User: How can a small helical binder cover exposed aromatic and methionine side chains while also satisfying the arginines, lysine and backbone groups around them? That is the problem at this site on a bacterial SOUL heme-binding protein.

Target: MLLIVNVYLYLYMKYTIFLLLPWLLMAQTEEQTYEVLQTKSDFEIRYYPPVMMAAYVSNSNNSSGFRSLFRYISGSNQSQTKIAMTTPVHMEKQEQGSSMAFVLPKKFDPKTTPLPSDSQVKVYEAKGGYYASMRYSGYTNEAKEKNYTKLLKTSLEKEGIEIAGQPKVFVYNSPFNFVNRRNEISFPIVWKE

Starting minibinder: MDETLAFTLFILRSNPDILKGMSVKEFRALVEDMRKEAKESPNKERLDRQIDEVEEEYYRLKR

Computed backbone of the complex, before any changes:
């Protein structure tokens, strides 16, 4: 009698944990926060609050930066602190190369963020700013990025929205969204309340 | 931590363009770092398998 009850309690706990596991993974897998200010037919106007970033500085082409950023969050920093990876990964295309940045968990600020040990990694607080963002699915590639950059630029022109800088690609693709991959093209914009 | 490496491996598996953007030299150095990180984990065997999958995909993309 007592042994059978203990087995049912154990199985109940296992199934309860299984049902909660995706939720726990979502709670541990942080996404960069933003506020949706307006929803248009094919893009959103967003405010991104200040956030700590780790960015790879490239002189043009000798590395993607992924390894350097991975080493930084894995404890290759002056505090030897392991930092959780978040989404999105920020990618920026430039004429001479590209840049990559990881968004650090929101619990970090300029005082608490580990300093890099690698001179090619810069840690800084990105200022709050306004963005227009267009989501697309599937794998990202150069052709899609170019196409969606053009589409978003055209839509912003139609709406009379002034672009304030170069576009970024946001790459999400978390364990919870692997069926519907999420990528975004995003422009900083001039926005007044 | 184990969560950091596992999620990093998932990001790499899910984004072929990140993999394609790495030189062979950078990728091999990354794999060495990831295996060192996995060695300290109670989930070493699973993490090593996930690293193997990323390696297979990388060389498939580079051919």
């Amino acid at each position: 009698m007592l042994l059978i009850v203990n087995v049912y309690l154990y199985l109940y706990m296992k199934y309860t944990i299984f049902l909660l596991l995706p939720w726990l993974l979502m709670a541990q897998t942080e996404e960069q926060t933003y506020e949706v200010l307006q929803t248009k037919s094919d893009f959103e106007i967003r405010y991104y609050p200040p956030v700590m970033m780790a960015a790879y500085v490239s002189n043009s082409n000798n590395s993607s930066g992924f390894r350097s950023l991975f080493r930084y969050i894995s404890g290759s920093n002056q505090s030897q602190t392991k930092i959780a990876m978040t989404t999105p990964v920020h990618m920026e295309k430039q004429e001479q190369g590209s840049s990559m940045a990881f968004v650090l968990p929101k619990k970090f600020d300029p005082k608490t963020t580990p300093l890099p040990s690698d001179s090619q990694v810069k840690v800084y607080e990105a200022k709050g700013g306004y963005y227009a963002s267009m989501r697309y699915s599937g794998y990202t590639n150069e052709a899609k990025e170019k196409n969606y950059t053009k589409l978003l630029k055209t839509s912003l022109e139609k709406e009379g929205i002034e672009i304030a800088g170069q576009p970024k690609v946001f790459v999400y693709n978390s364990p919870f969204n692997f069926v519907n991959r999420r990528n975004e093209i995003s422009f900083p914009i001039v926005w007044k309340e | 931590m184990d969560e950091t490496l596992a999620f990093t491996l998932f990001i790499l598996r899910s984004n072929p363009d990140i993999l394609k953007g790495m030189s062979v030299k950078e990728f091999r150095a990354l794999v060495e770092d990831m295996r060192k990180e996995a060695k300290e984990s109670p989930n070493k065997e699973r993490l090593d398998r996930q690293i193997d999958e990323v390696e297979e995909e990388y060389y498939r993309l580079k051919r």

Reply: It has to combine nonpolar packing with polar partners for groups that lose contact with water. All the structures and binding outcomes discussed here come from computation, and none from measurement.

User: Binder Ser14, in a loop, rests against target Asn173, and its backbone hydrogen-bonds to target Arg181. What does p.Ser14Gln do?

Reply: It gives a poorer predicted binder than the start. Glutamine keeps the backbone bond and adds another to Arg181, but the Asn173 contact goes, as does binder Asp17's packing against target Asn141. The extra bond may not repay the lost fit.

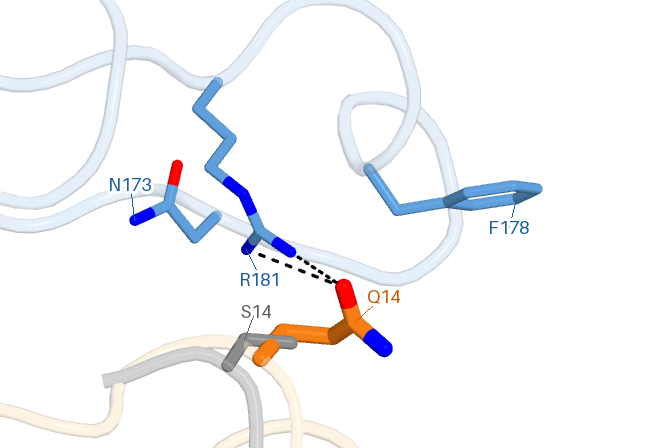
The p.Ser14Gln replacement, with the old side chain gray, the new one orange, and target Asn173, Phe178 and Arg181 blue. Throughout, dashed lines are the polar contacts of just the one model drawn; a bond that most other predictions lack is treated as absent in the text.

User: Binder Glu3, in the first helix, only grazes target Gln28. What about p.Glu3Ile?

Reply: Predicted affinity falls. Isoleucine finds no lasting partner on the target. Acidic residues generally suit the start of a helix, so the replacement may give up that advantage without burying any useful surface.

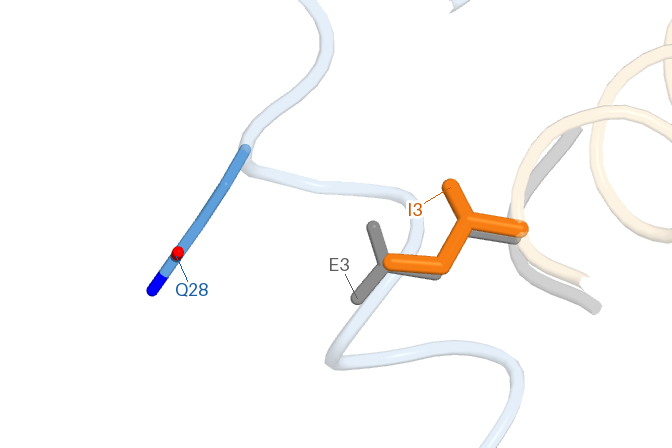
The p.Glu3Ile replacement beside target Gln28.

User: Next door, binder Thr4 touches target Ile73 and hydrogen-bonds to the backbone of target Ile83. How does p.Thr4Leu fare?

Reply: The modelled interface deteriorates. Leucine reaches target Ile73 and Ser74, but has no hydroxyl, and the bond to Ile83 disappears. Nonpolar contact seems an inadequate substitute for that anchor.

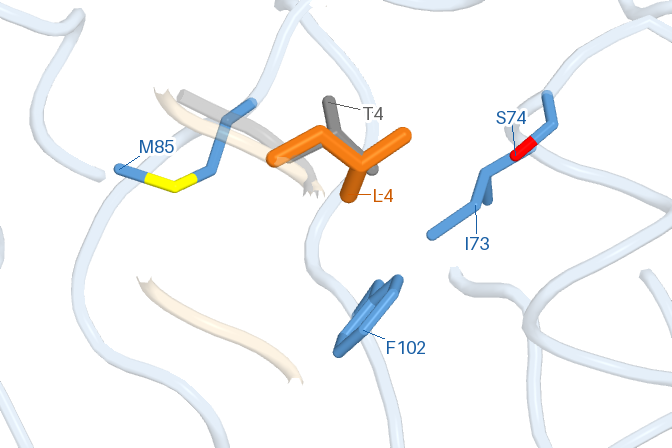
The p.Thr4Leu replacement near target Ile73, Ser74 and Met85, with the old binder overlaid on the new pose.

User: And p.Thr4Tyr, at that same position beside target Ile73 and Ile83?

Reply: That is a large predicted loss. Tyrosine lies against target Phe70, Ser74 and Lys82 and hydrogen-bonds to the lysine, but loses both original contacts. Its hydroxyl probably sits too far out to do threonine's job, so both replacements point to a small polar residue here.

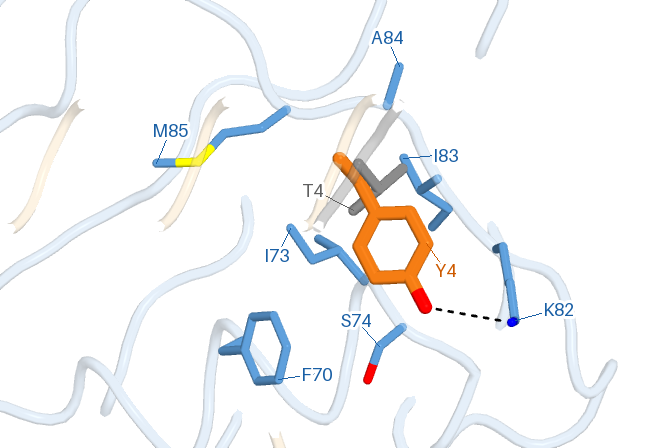
The p.Thr4Tyr replacement among target Phe70, Ile73, Ser74, Lys82 and Ile83.

User: Binder Glu37, in the third helix, forms a salt bridge with target Lys82. What happens with p.Glu37Trp?

Reply: Predicted affinity falls sharply. Tryptophan meets target Phe70 and Ser74, but the salt bridge is gone, and binder Thr4 loses its hold on target Ile73 and Ile83. The bulky ring may disturb that anchor as well as removing a charge pair.

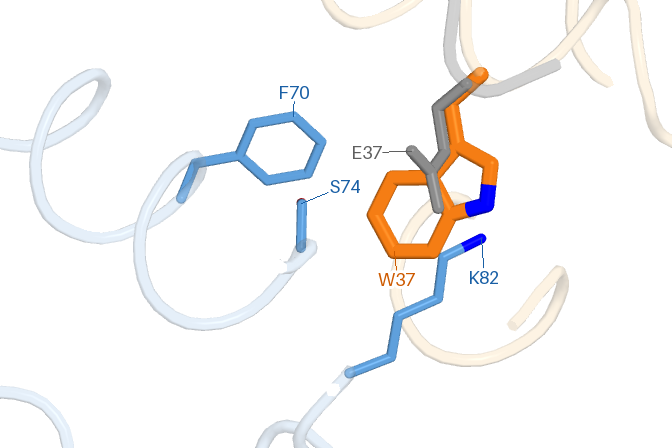
The p.Glu37Trp replacement with target Phe70, Ser74 and Lys82.

User: In the same helix, binder Leu30 nestles against target Phe66, Arg67 and Phe70. What does p.Leu30Lys give?

Reply: A far poorer predicted binder. No reliable bound arrangement emerges, so the lysine's contacts cannot be described. Presumably a positive charge is costly to bury against two aromatic rings, especially beside an arginine.

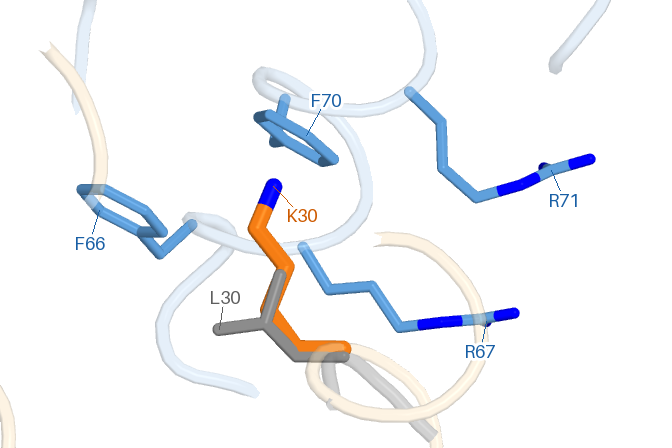
The p.Leu30Lys variant overlaid on the earlier design's pose, with target Phe66, Arg67, Phe70 and Arg71.

User: Back at binder Glu3, with its glancing contact to target Gln28, what does p.Glu3Asp do?

Reply: It is predicted to be neutral, so the start remains the best design so far. Aspartate has no persistent target contact, and binder Phe7 loses packing against target Thr29, Thr86 and Thr87 at no evident cost. Together with the isoleucine result, this suggests that charge or polarity matters here more than reach.

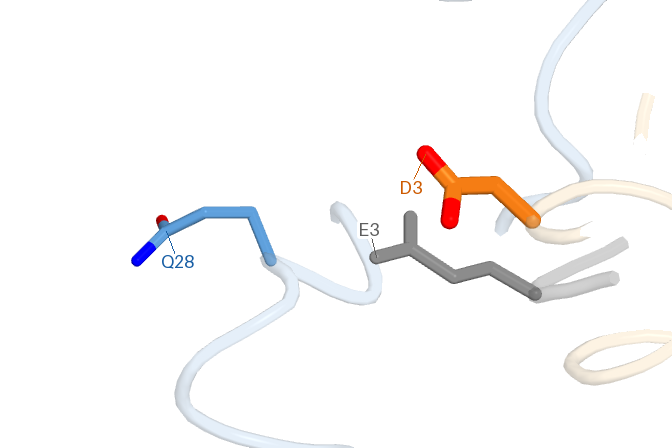
The p.Glu3Asp replacement beside target Gln28.

User: Binder Glu40, in the third helix, also pairs with target Lys82. How about p.Glu40Trp?

Reply: Predicted affinity is essentially unchanged, and the replacement is not kept. Tryptophan does not settle against the target. This salt bridge appears dispensable, perhaps because binder Glu37 still serves the same lysine.

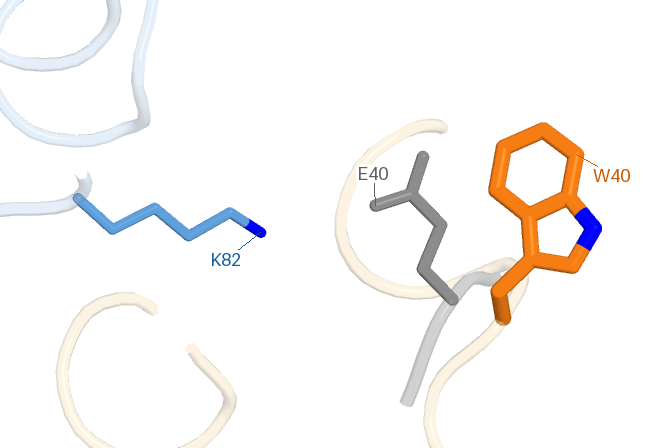
The p.Glu40Trp replacement with target Lys82.

User: Binder Leu5, in the first helix, leans on target Phe70. What comes of p.Leu5Ile?

Reply: The modelled interface deteriorates badly. Isoleucine scarcely reaches Phe70, and the binder shifts. Binder Thr4 and Ser14 lose their hydrogen bonds to target Ile83 and Arg181, and binder Ile11 leaves target Met85. The two side chains are isomers, so branching closer to the backbone probably spoils the fit.

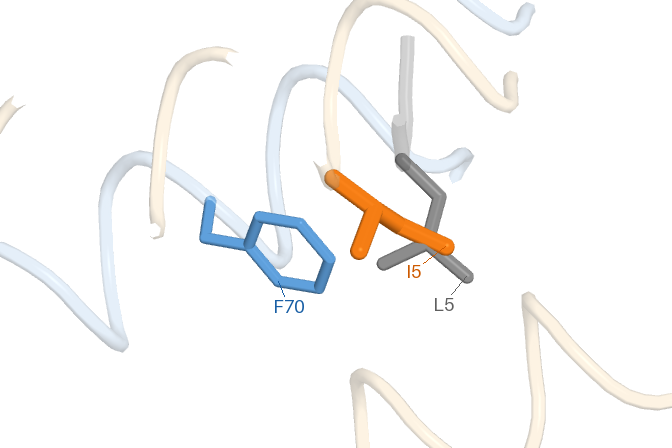
The p.Leu5Ile replacement with target Phe70.

User: Binder Glu57, in the fourth helix, has no stable contact with the target. What does p.Glu57Ala do?

Reply: Predicted affinity rises, and this becomes the best design so far. Alanine does not engage the target either, but the pose shifts. Binder Ile11 gains target Thr87, while binder Asp17 meets target Tyr139 and hydrogen-bonds to the backbone of Thr140. Some contacts go, including binder Asn15's bond to target Asn173. Alanine may stabilize the helix, but no direct contact explains the gain.

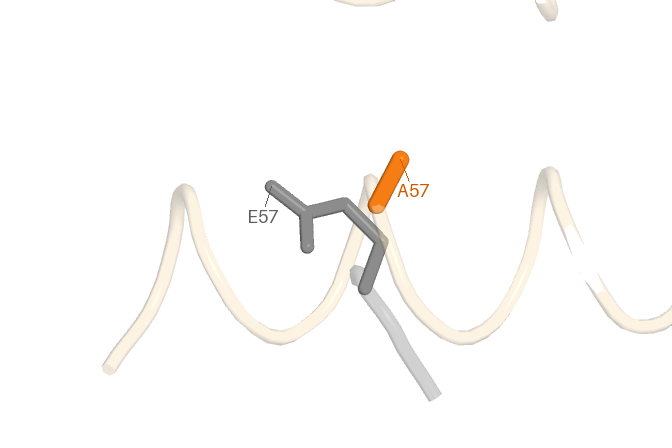
The p.Glu57Ala replacement, with no target residue near enough to draw.

User: With Ala57 carried forward, what about p.Leu5Phe, where the binder's leucine touches target Phe70?

Reply: It is predicted to be deleterious. Phenylalanine still contacts Phe70, but binder Thr4 trades target Ile73 and the Ile83 bond for packing against Ala84, and binder Thr8 loses target Phe66. As with isoleucine, a different shape here seems to unseat neighboring residues.

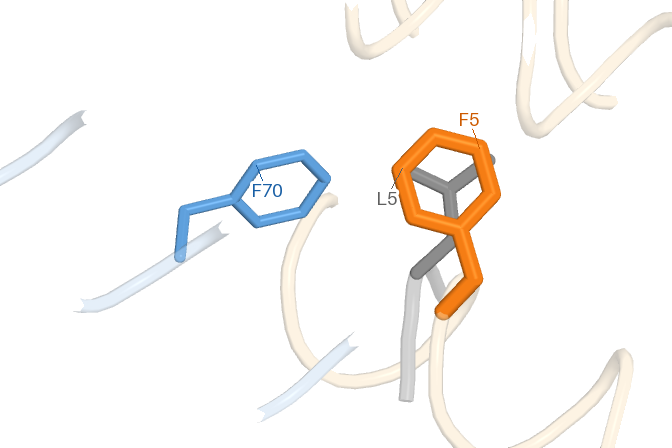
The p.Leu5Phe replacement with target Phe70.

User: Binder Ala29, in the third helix, sits against target Arg67. How does p.Ala29Val compare with the best design so far?

Reply: It is a much poorer predicted binder. Valine still touches Arg67, but binder Asp33 stops packing against target Arg71, and binder Lys20 loses a hydrogen bond to the backbone of target Thr140. Valine's bulk or weaker helix preference may be responsible, though the contacts do not fully explain so large an effect.

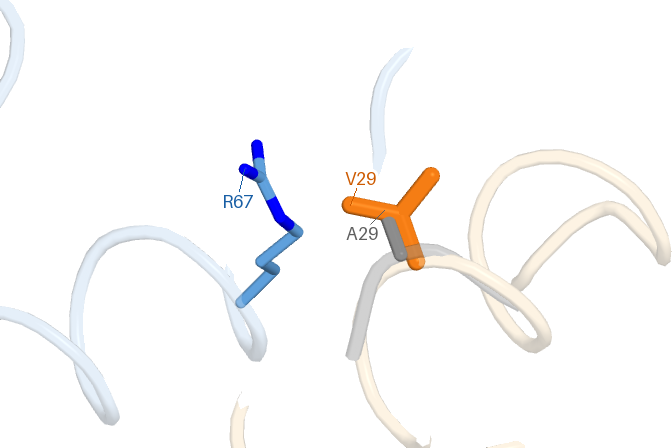
The p.Ala29Val replacement beside target Arg67.

User: Binder Ile11, in the first helix, contacts target Met85 and Thr87. What happens with p.Ile11Phe?

Reply: The modelled interface improves, making this the best design so far. The ring keeps both contacts and adds target Phe66, Val89 and Val171. Among other adjustments, binder Asn15 gains a hydrogen bond to target Arg181, and binder Ile18 moves from target Val171 to Met91. Phenylalanine probably fills a largely nonpolar hollow that isoleucine only partly occupies.

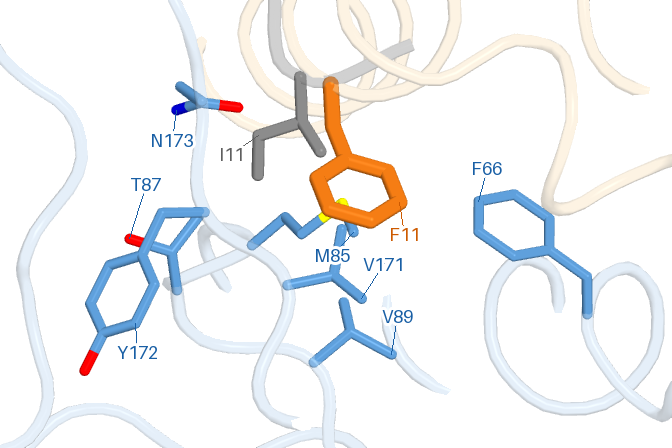
The p.Ile11Phe replacement among target Phe66, Met85, Thr87, Val89 and Val171.

User: The binder now carries Phe11 and Ala57. Its Asp33, in the third helix, forms salt bridges with target Arg67 and Arg71 and lies against Phe70 and Arg71. What does p.Asp33Asn do?

Reply: Predicted affinity falls steeply. Asparagine hydrogen-bonds to Arg67 and still touches Arg71, but both salt bridges and the Phe70 contact vanish. Since the side chains are nearly the same size, the negative charge is the likely requirement.

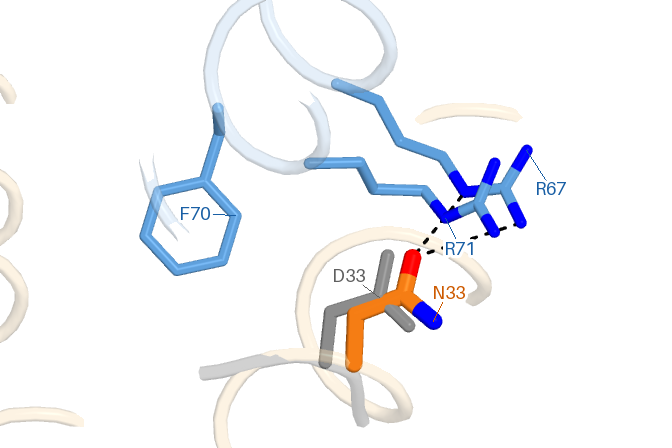
The p.Asp33Asn replacement with target Arg67, Phe70 and Arg71.

User: Binder Leu12, in the first helix, rests on target Phe66. What about p.Leu12Lys?

Reply: It is predicted to be strongly deleterious. The binder shifts, leaving lysine just brushing target Asn173 while binder Phe10 moves onto Phe66. Binder Thr4 loses target Ile73 and Ile83, and binder Leu5 loses target Phe70. The rearrangement plausibly avoids burying a charge on the aromatic patch.

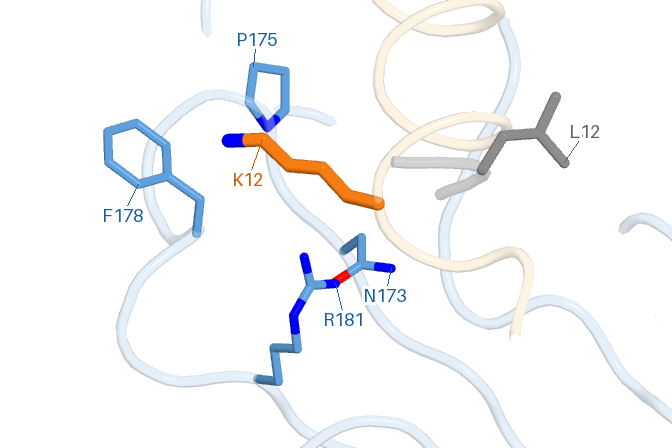
The p.Leu12Lys replacement near target Asn173, Pro175, Phe178 and Arg181, with the old binder overlaid on the new pose.

User: Which design is best overall?

Reply: The one combining p.Glu57Ala and p.Ile11Phe. It is a far better predicted binder than the start, and its interface is modelled with confidence.

Its sequence: MDETLAFTLFFLRSNPDILKGMSVKEFRALVEDMRKEAKESPNKERLDRQIDEVEEAYYRLKR

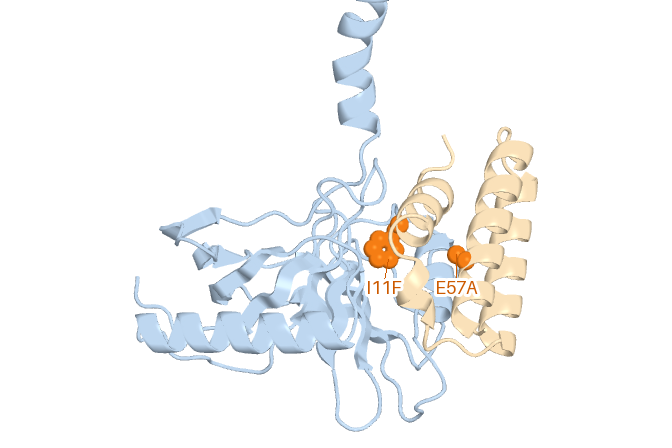
The whole final complex, with the target pale blue, the binder pale orange, and the side chains from p.Ile11Phe and p.Glu57Ala as orange spheres.

User: So what does this target want from a binder?

Reply: The predictions favor a closely fitted nonpolar center. Binder leucines at positions 5, 12 and 30 cover target Phe66 and Phe70, and an aromatic ring at position 11 reaches target Met85, Val89 and Val171.

Around that center, they favor specific polar partners: threonine at binder position 4 for the backbone of target Ile83, a carboxylate at 33 for target Arg67 and Arg71, and probably glutamate at 37 for target Lys82, although tryptophan is the only comparison there. Alanine is preferred to valine at binder position 29 and, away from the interface, to glutamate at 57. Position 3 accepts either acidic residue, and position 40 can spare its charge.

The changes to avoid are lysine on the aromatic patch, loss of the charge facing the arginine pair, extra bulk at binder positions 4, 29 and 37, and reshaping Leu5. In these predictions, a new contact is generally a poor trade when it displaces an existing anchor.